The target is the Activator of Hsp90 ATPase homologue 1/2-like C-terminal domain-containing protein from Chitinophaga.

Target sequence: MRKLFIEKAIIIDAHISDVWKVLTDPQLNKQWIQEWWPELETLEADWRPGGHVVWKLKDGQTGADGKVTIADPYTMLSFSFRINEPNTSKQEIITYKLEERDNHTYLLVTVGDYGDTPEHELCYPGAVESWDLSLPKIKALSEK

Starting antibody Fv, each chain numbered sequentially: VH: DVQLQESGPSLVKPSQTLSLTCSVTGDSSTYHSISWIRKFPGNRLEYMGYVSFDGDTNYNPSLKSRISITRDTSKNQYYLDLNSVTTEDTATYYCANMIKPYWGQGTLVTVSA VL: DIVLTQSPATLSVTPGNSVSLSCRASQSVGSSLHWYQQKSHESPRLLIKAASTRLSGIPSRFSGSGSGTDFTLSINSVETEDFGMYFCQQRGNFNLTFGGGTKLEIK

Computed backbone of the complex, before any changes:
Amino acid sequence: MRKLFIEKAIIIDAHISDVWKVLTDPQLNKQWIQEWWPELETLEADWRPGGHVVWKLKDGQTGADGKVTIADPYTMLSFSFRINEPNTSKQEIITYKLEERDNHTYLLVTVGDYGDTPEHELCYPGAVESWDLSLPKIKALSEK
Amino acid sequence: DVQLQESGPSLVKPSQTLSLTCSVTGDSSTYHSISWIRKFPGNRLEYMGYVSFDGDTNYNPSLKSRISITRDTSKNQYYLDLNSVTTEDTATYYCANMIKPYWGQGTLVTVSA
Amino acid sequence: DIVLTQSPATLSVTPGNSVSLSCRASQSVGSSLHWYQQKSHESPRLLIKAASTRLSGIPSRFSGSGSGTDFTLSINSVETEDFGMYFCQQRGNFNLTFGGGTKLEIK
């Protein structure tokens, strides 16, 4: 199948540690994910290699889960993301890369592969739009 | 509370350019993704296109030769231009974010000689 | 283009009765099918996202089902506030399309 990845970058006028906190802290993470997923209630996360990450919904069910593969503080975080749907083989790898630039932080988000099956590719447009909502919110939260 | 408001002329002559503005208020953020949708007489809805928070655009292929969606982030305004209109472009025009979601109230534009 | 065909075009119902509205896609959209309500002189209101997920604030009498090409919006015990237009929308590709709509009216 063809490779199909979201690859989006944003410049944030904040210290890299503030950006890292917005990406990983459960209360802050909730705020930018709720831009597209208002049903989200809480994040339970162990941000270490092999750790589990669980997004729980307001109705008490698991909305998504994942496993951390890379956790290099203030530099790189990579984890699987499986939204809870009938097809349980469908998951993405989300990767954040951070670089410090003269009191700015460069954040690169890579998500995929959406092109591994035709069924998974149907999720790509909605995912792109969800990240178009989340990235500006991540920036705003970081700069507070 | 994010609020969207469409503005522009209510009457446009055939062959002219239809130009509408979507003004965003009630949010301190200037980073929005905005779609334009229209409803024809007879209640048919058509997606026209969108502009992402970083300025990328996507257009309905049936309109791609005539449409332009632009923005001025300093004014928190988003613009629709539709060139070479005909009476078939008479519709109520909405700006929206369809995911969050939030929608403007819509503005009726009539194309008539 | 992915064509969405809604049926029936008009559905007359006495308040208190239940109805089902159909949306059929010309090709599979997976679960990327959404339902909107639009009342006279109002903007479209999203009811159901991703085939079956009801948005916060939407009454529980609304439910959605289906996947692939065949989708249903059900309204149990229709209330007078429910009358209006209902549209399905697919988001399986970037060229988003709507169905032609079903008008729900009082019998």
């Amino acid at each position: 199948m063809r490779k199909l990845f979201i690859e989006k970058a944003i410049i944030i006028d904040a210290h890299i540690s503030d950006v890292w906190k917005v990406l990983t802290d459960p209360q802050l993470n909730k705020q930018w994910i709720q831009e597209w997923w208002p049903e989200l209630e809480t994040l339970e996360a162990d941000w270490r290699p092999g750790g589990h990450v669980v997004w729980k919904l307001k109705d008490g069910q698991t909305g998504a889960d994942g496993k951390v593969t890379i956790a290099d503080p203030y530099t790189m975080l990579s984890f699987s993301f499986r939204i809870n749907e009938p097809n349980t083989s469908k998951q993405e790898i989300i990767t954040y890369k951070l670089e410090e630039r003269d009191n700015h932080t460069y954040l690169l988000v890579t998500v995929g592969d959406y092109g591994d099956t035709p069924e998974h590719e149907l999720c790509y447009p909605g995912a792109v739009e969800s990240w178009d909502l989340s990235l500006p919110k991540i920036k705003a939260l970081s700069e507070k | 509370d994010v609020q969207l408001q469409e503005s522009g002329p209510s009457l446009v002559k055939p062959s002219q350019t239809l130009s509408l503005t979507c003004s965003v208020t009630g949010d301190s953020s200037t980073y929005h993704s905005i779609s334009w949708i229209r409803k024809f007489p007879g209640n048919r809805l058509e997606y026209m296109g969108y502009v992402s928070f970083d300025g990328d655009t996507n257009y309905n292929p049936s309109l791609k030769s005539r449409i332009s969606i632009t923005r001025d982030t300093s004014k928190n305004q988003y613009y629709l231009d539709l060139n070479s209109v005909t009476t078939e472009d008479t519709a109520t025009y909405y700006c929206a974010n369809m995911i969050k979601p939030y929608w403007g109230q819509g503005t009726l534009v009539t194309v008539s000689a | 283009d992915i064509v969405l065909t809604q049926s029936p075009a008009t559905l007359s119902v006495t308040p208190g009765n239940s109805v089902s509205l159909s949306c059929r896609a010309s090709q599979s959209v997976g679960s990327s099918l959404h339902w909107y309500q639009q009342k006279s002189h109002e903007s479209p209101r999203l009811l159901i996202k991703a085939a079956s997920t009801r948005l916060s604030g939407i009454p529980s009498r609304f439910s959605g089902s289906g996947s692939g090409t065949d989708f249903t919006l059900s309204i149990n015990s229709v209330e007078t506030e429910d009358f209006g237009m209902y549209f399905c929308q697919q988001r399986g590709n970037f060229n988003l399309t709507f169905g032609g709509g079903t008008k729900l009216e009082i019998k």

Every structure and outcome here comes from a computational prediction, and none from an experiment.

The first design makes the substitution light Gly92Ala, in CDR-L3, and ranks far worse than its parent, the starting antibody. Glycine only grazes the target's Leu122 and Pro125, whereas alanine packs against Leu122, and heavy Ile99 gains contact with the target's Glu129. Added contacts do not explain a loss; perhaps the loop needs a backbone shape that glycine adopts most easily.

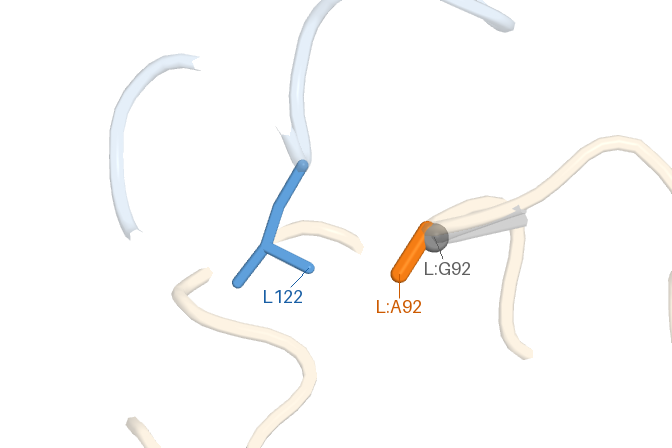
Light Gly92Ala beside target Leu122, with the old side chain gray, the new one orange and target residues blue. These views use one predicted model apiece and draw its polar contacts as dashes; some don't hold up in repeat predictions, and the text doesn't count them.

With light Gly92Met, the predicted effect is strongly negative. Methionine puts a long, flexible side chain where there was none, and the antibody is no longer placed reliably. Being hydrophobic like the neighboring target Leu122 is evidently not enough.

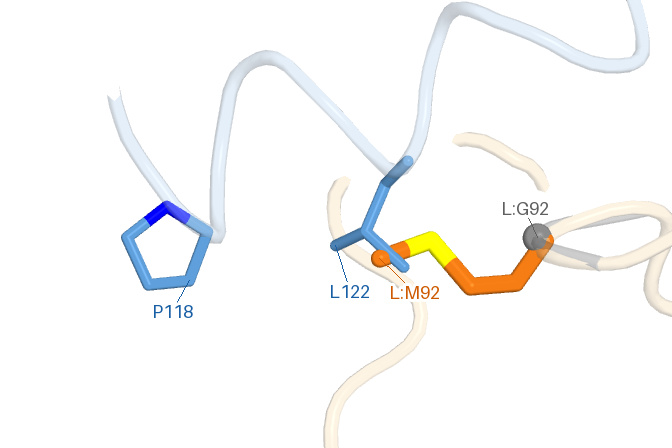
Light Gly92Met overlaid on the parent's pose, with target Pro118 and Leu122.

Light Phe94Tyr, also in CDR-L3, ranks much worse. The parent's phenylalanine lies against the target's Tyr124, Pro125 and Val128, a largely nonpolar helical patch. Tyrosine adds only a hydroxyl, yet the pose becomes uncertain, possibly because that group lacks room or a hydrogen-bond partner.

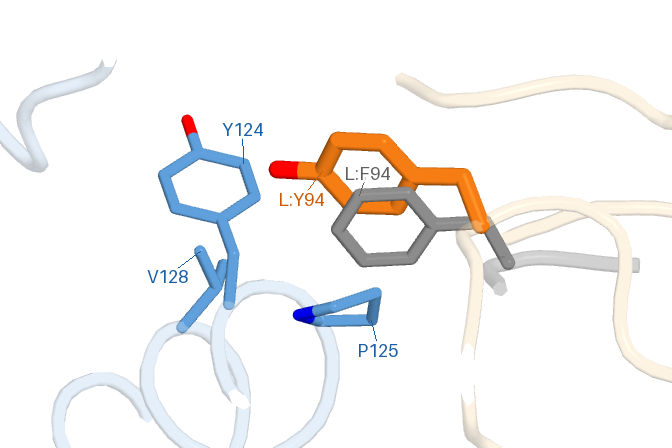
Light Phe94Tyr with target Tyr124, Pro125 and Val128.

Light Phe94Asn also has a large negative predicted effect. A small polar amide replaces the ring covering that patch, and no dependable arrangement emerges. Both results suggest a preference for a fully nonpolar side chain.

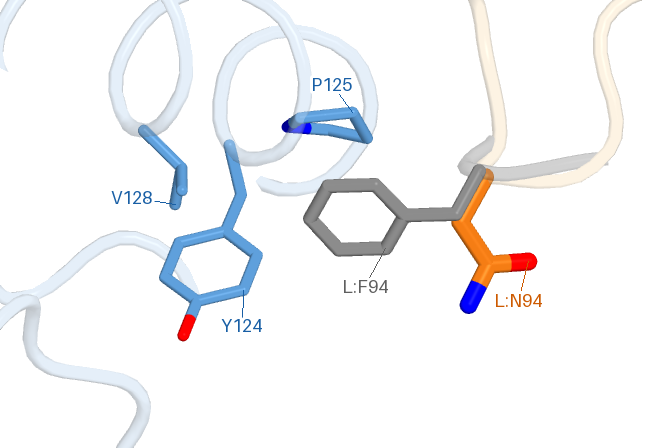
Light Phe94Asn overlaid on the parent's pose, with target Tyr124, Pro125 and Val128.

The design carrying light Gly92Asp ranks far below the parent. It brings a charge near the target's nonpolar Leu122 and leaves the complex ill defined. Since small, long and charged replacements all fare badly, the likely common cause is losing glycine itself.

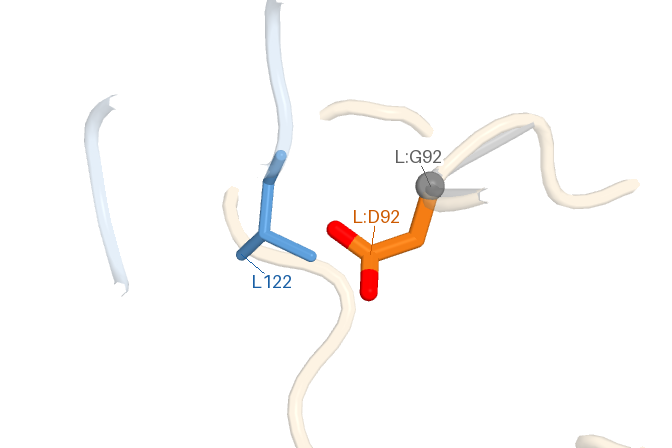
Light Gly92Asp overlaid on the parent's pose, with target Leu122.

Heavy Phe53Ile and light Val29Thr together rank far worse. In CDR-H2, Phe53 rests on the target's Asp132, Leu135 and Pro136; in CDR-L1, Val29 only brushes its Leu122. One substitution removes a flat ring and the other adds polarity. The resulting pose is unreliable, and either could be responsible.

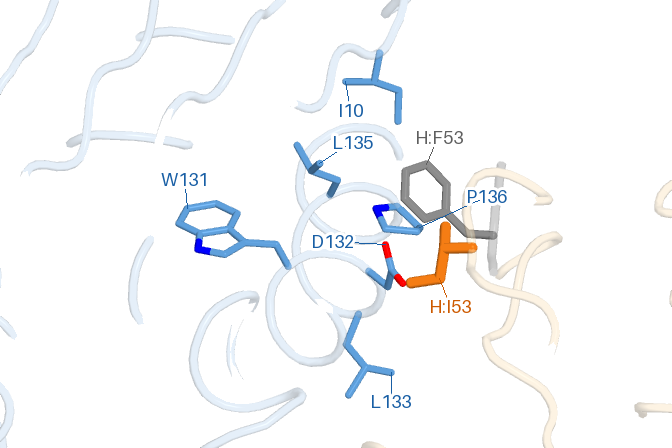
Heavy Phe53Ile overlaid on the parent's pose, with target Ile10, Asp132, Leu135 and Pro136 among the residues drawn.

For light Val29Phe alone, the predicted effect is sharply negative, with no settled placement. Valine's slight contact with target Leu122 hardly explains this. It may instead support the shape of its own loop, which a bulky ring could disturb.

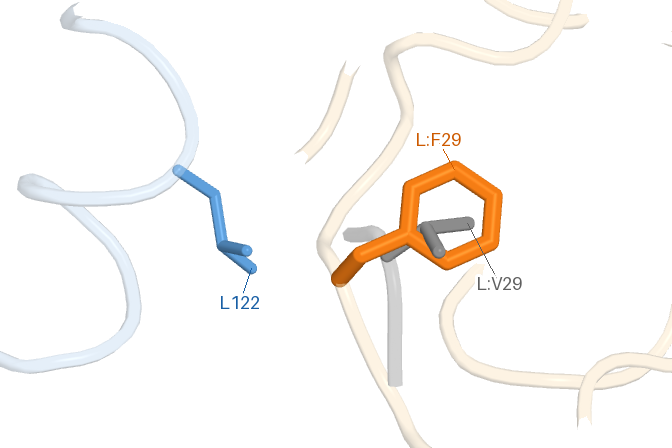
Light Val29Phe overlaid on the parent's pose, with target Leu122.

Heavy Tyr50Ser, in CDR-H2, ranks much worse. Tyrosine hydrogen-bonds to the target's Asp132, while the serine design has no trustworthy pose. Serine keeps a hydroxyl but probably cannot reach as far, and it gives up the ring's bulk.

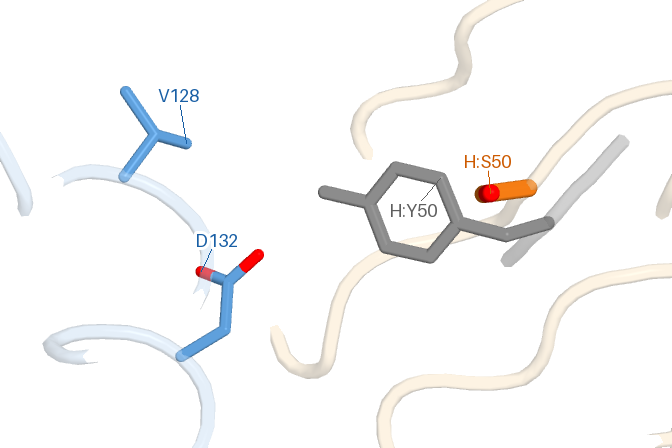
Heavy Tyr50Ser with target Val128 and Asp132.

Heavy Ser52Gly, in the same loop, ranks better and becomes the parent. Serine and glycine both make only marginal contact with the target's Asp132. The gains appear elsewhere: heavy Phe53 now packs against the target's Ile10, and heavy Ile99 against its Glu129. Glycine may let the loop seat the neighboring ring more fully.

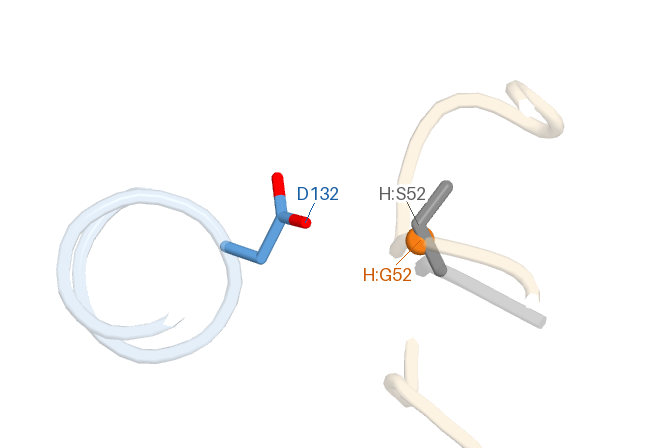
Heavy Ser52Gly with target Asp132.

Combining heavy Ser33Ala with light Ser28Gly leaves the ranking about the same, so the parent stays. In CDR-H1, alanine loses serine's hydrogen bond to the backbone of target Asp132 and merely skims that residue. Light position 28 grazes target Leu122 before and after. The hydrogen bond seems dispensable, unless the substitutions offset each other.

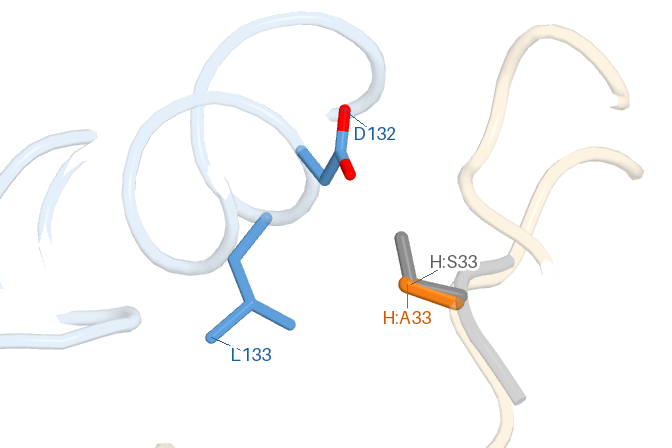
Heavy Ser33Ala with target Asp132 and Leu133.

Light Arg91Ser, in CDR-L3, has a strongly negative predicted effect and leaves the pose in doubt. Arginine forms a salt bridge with the target's Glu129 in the starting antibody, but in this parent only lightly touches Glu129, Leu122 and Pro125. Such faint contacts understate its apparent role, which may be to supply positive charge near an acidic surface or to brace the loops.

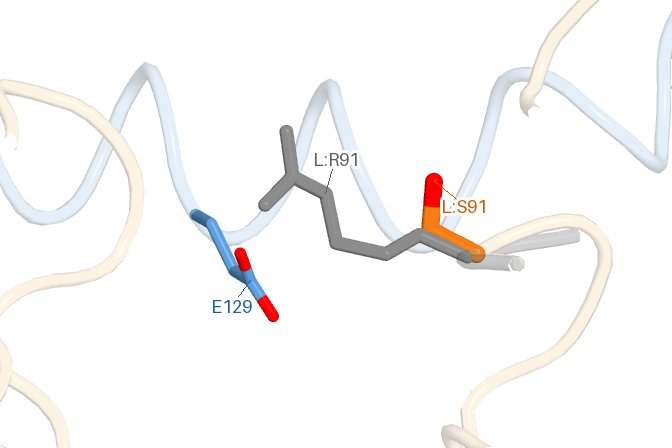
Light Arg91Ser overlaid on the parent's pose, with target Glu129.

Heavy Ser29Asn with light Leu96Tyr ranks better, and both substitutions pass into the new parent. Heavy position 29, in CDR-H1, stays at the fringe of target Pro136. In CDR-L3, Leu96 has no consistent target contact, whereas tyrosine packs against the target's Pro125 and Glu129 and hydrogen-bonds to the latter. A ring tipped with a hydroxyl suits a proline beside a carboxylate, making tyrosine the likelier contributor, though it is not tested alone.

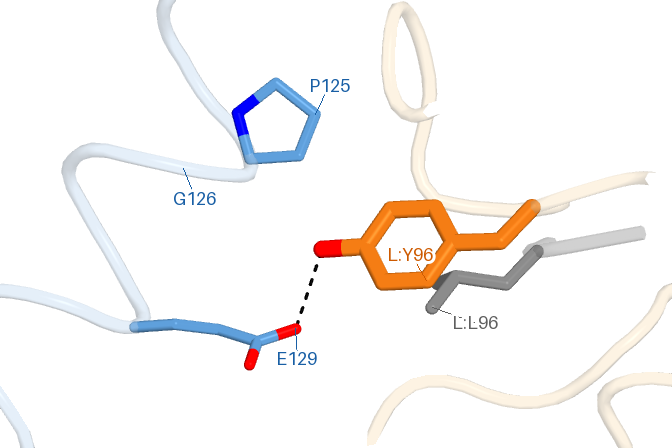
Light Leu96Tyr with target Pro125, Gly126 and Glu129.

Pairing heavy Phe53Val with the reversion light Tyr96Leu ranks far worse. This removes one ring from the target's Ile10, Asp132, Leu135 and Pro136, and another from its Pro125 and Glu129. No convincing pose remains, and the loss cannot be divided between the substitutions.

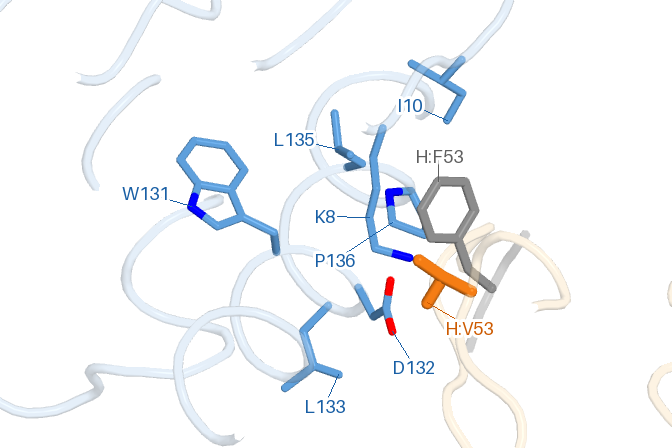
Heavy Phe53Val overlaid on the parent's pose, with target Ile10, Asp132, Leu135 and Pro136 among the residues drawn.

The predicted effect of heavy Tyr50Gly is large and negative. In this parent, tyrosine packs against the target's Glu129 as well as hydrogen-bonding to Asp132. Glycine can do neither, and the placement becomes uncertain. As with serine, the position seems to need tyrosine's bulk and reach.

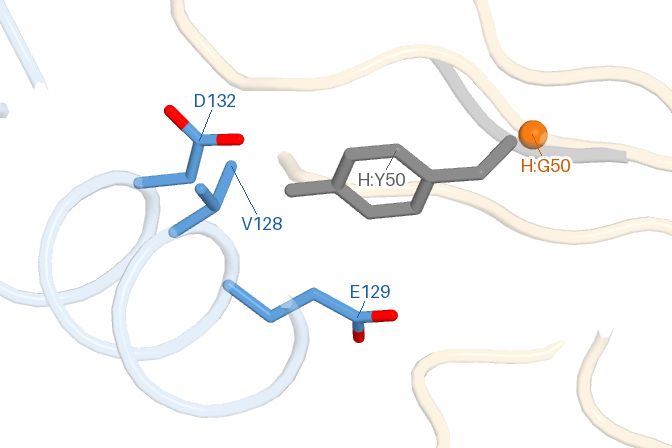
Heavy Tyr50Gly overlaid on the parent's pose, with target Val128, Glu129 and Asp132.

Light Gly92Ile ranks worse. Where glycine lightly touches the target's Glu121, Leu122 and Pro125, isoleucine packs against Leu122, but light Ser32 loses its hydrogen bond to that residue's backbone. A side chain here may shift the local fit. The drop is milder than for earlier replacements, but the parent differs, so isoleucine is not necessarily better tolerated.

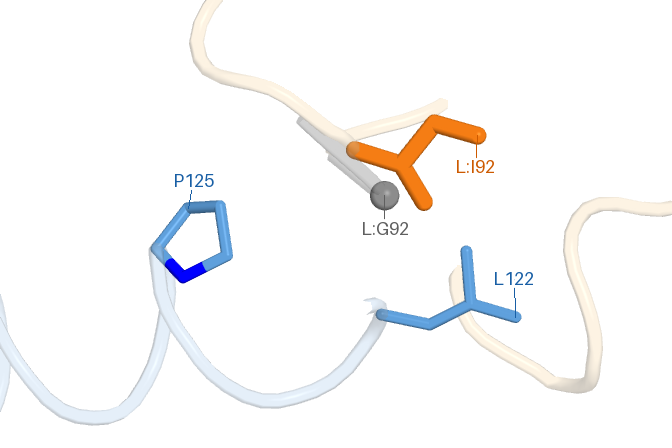
Light Gly92Ile with target Leu122 and Pro125.

Heavy Ile99Val, in CDR-H3, is roughly neutral, and the parent is kept. Valine is one carbon smaller but still packs against the target's Trp36, Glu129 and Leu133, so either branched hydrophobic residue appears adequate.

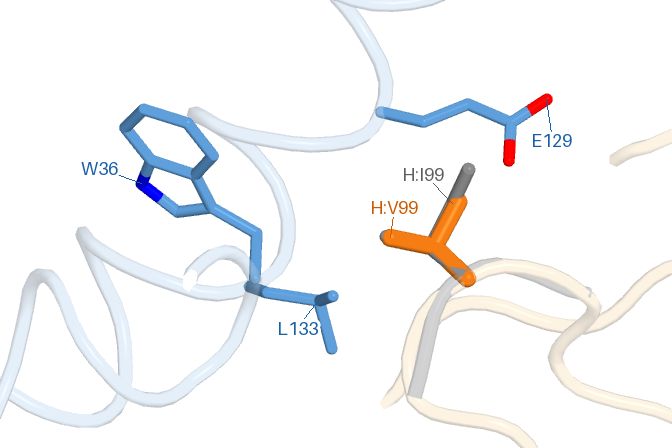
Heavy Ile99Val with target Trp36, Glu129 and Leu133.

The best design overall carries heavy Ser29Asn, heavy Ser52Gly and light Leu96Tyr. It ranks far better than the starting antibody, with a confidently predicted interface.

Its sequence: VH: DVQLQESGPSLVKPSQTLSLTCSVTGDSNTYHSISWIRKFPGNRLEYMGYVGFDGDTNYNPSLKSRISITRDTSKNQYYLDLNSVTTEDTATYYCANMIKPYWGQGTLVTVSA VL: DIVLTQSPATLSVTPGNSVSLSCRASQSVGSSLHWYQQKSHESPRLLIKAASTRLSGIPSRFSGSGSGTDFTLSINSVETEDFGMYFCQQRGNFNYTFGGGTKLEIK

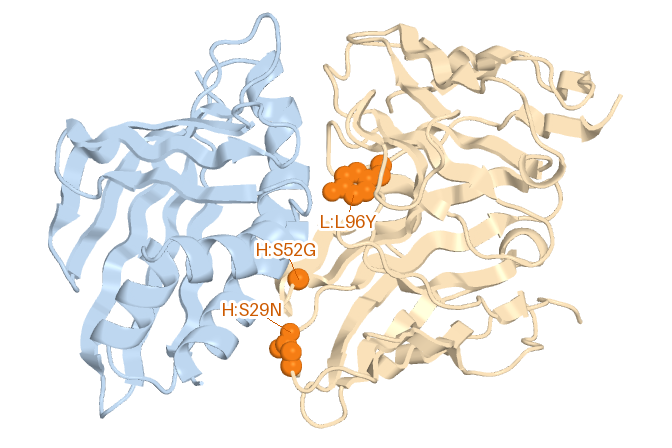
The whole final complex, target pale blue and binder pale orange, with side chains that differ from the start as orange spheres.

For this target, the predictions favor aromatic side chains along the helical stretch from Tyr124 to Pro136. Phenylalanine suits the mostly nonpolar patches: light 94 against the target's Tyr124, Pro125 and Val128, and heavy 53 against its Ile10, Leu135 and Pro136, although heavy 53 is never varied alone. Tyrosine suits the carboxylates, with heavy 50 bonding to target Asp132 and light 96 to target Glu129. Heavy 99 takes isoleucine or valine against the target's Trp36 and Leu133.

Modelled salt bridges, untested by substitution, join heavy Lys100 to target Glu35, light Lys49 to target Glu39, and heavy Asp54 to target Lys8, though Asp54 also lies near the target's like-charged Asp132.

The predictions also favor glycine at heavy 52 and light 92, arginine at light 91 and valine at light 29, despite their scant contact with the target. They argue against shrinking heavy Tyr50, adding polarity at light 94, or enlarging light 29 or 92 beside target Leu122.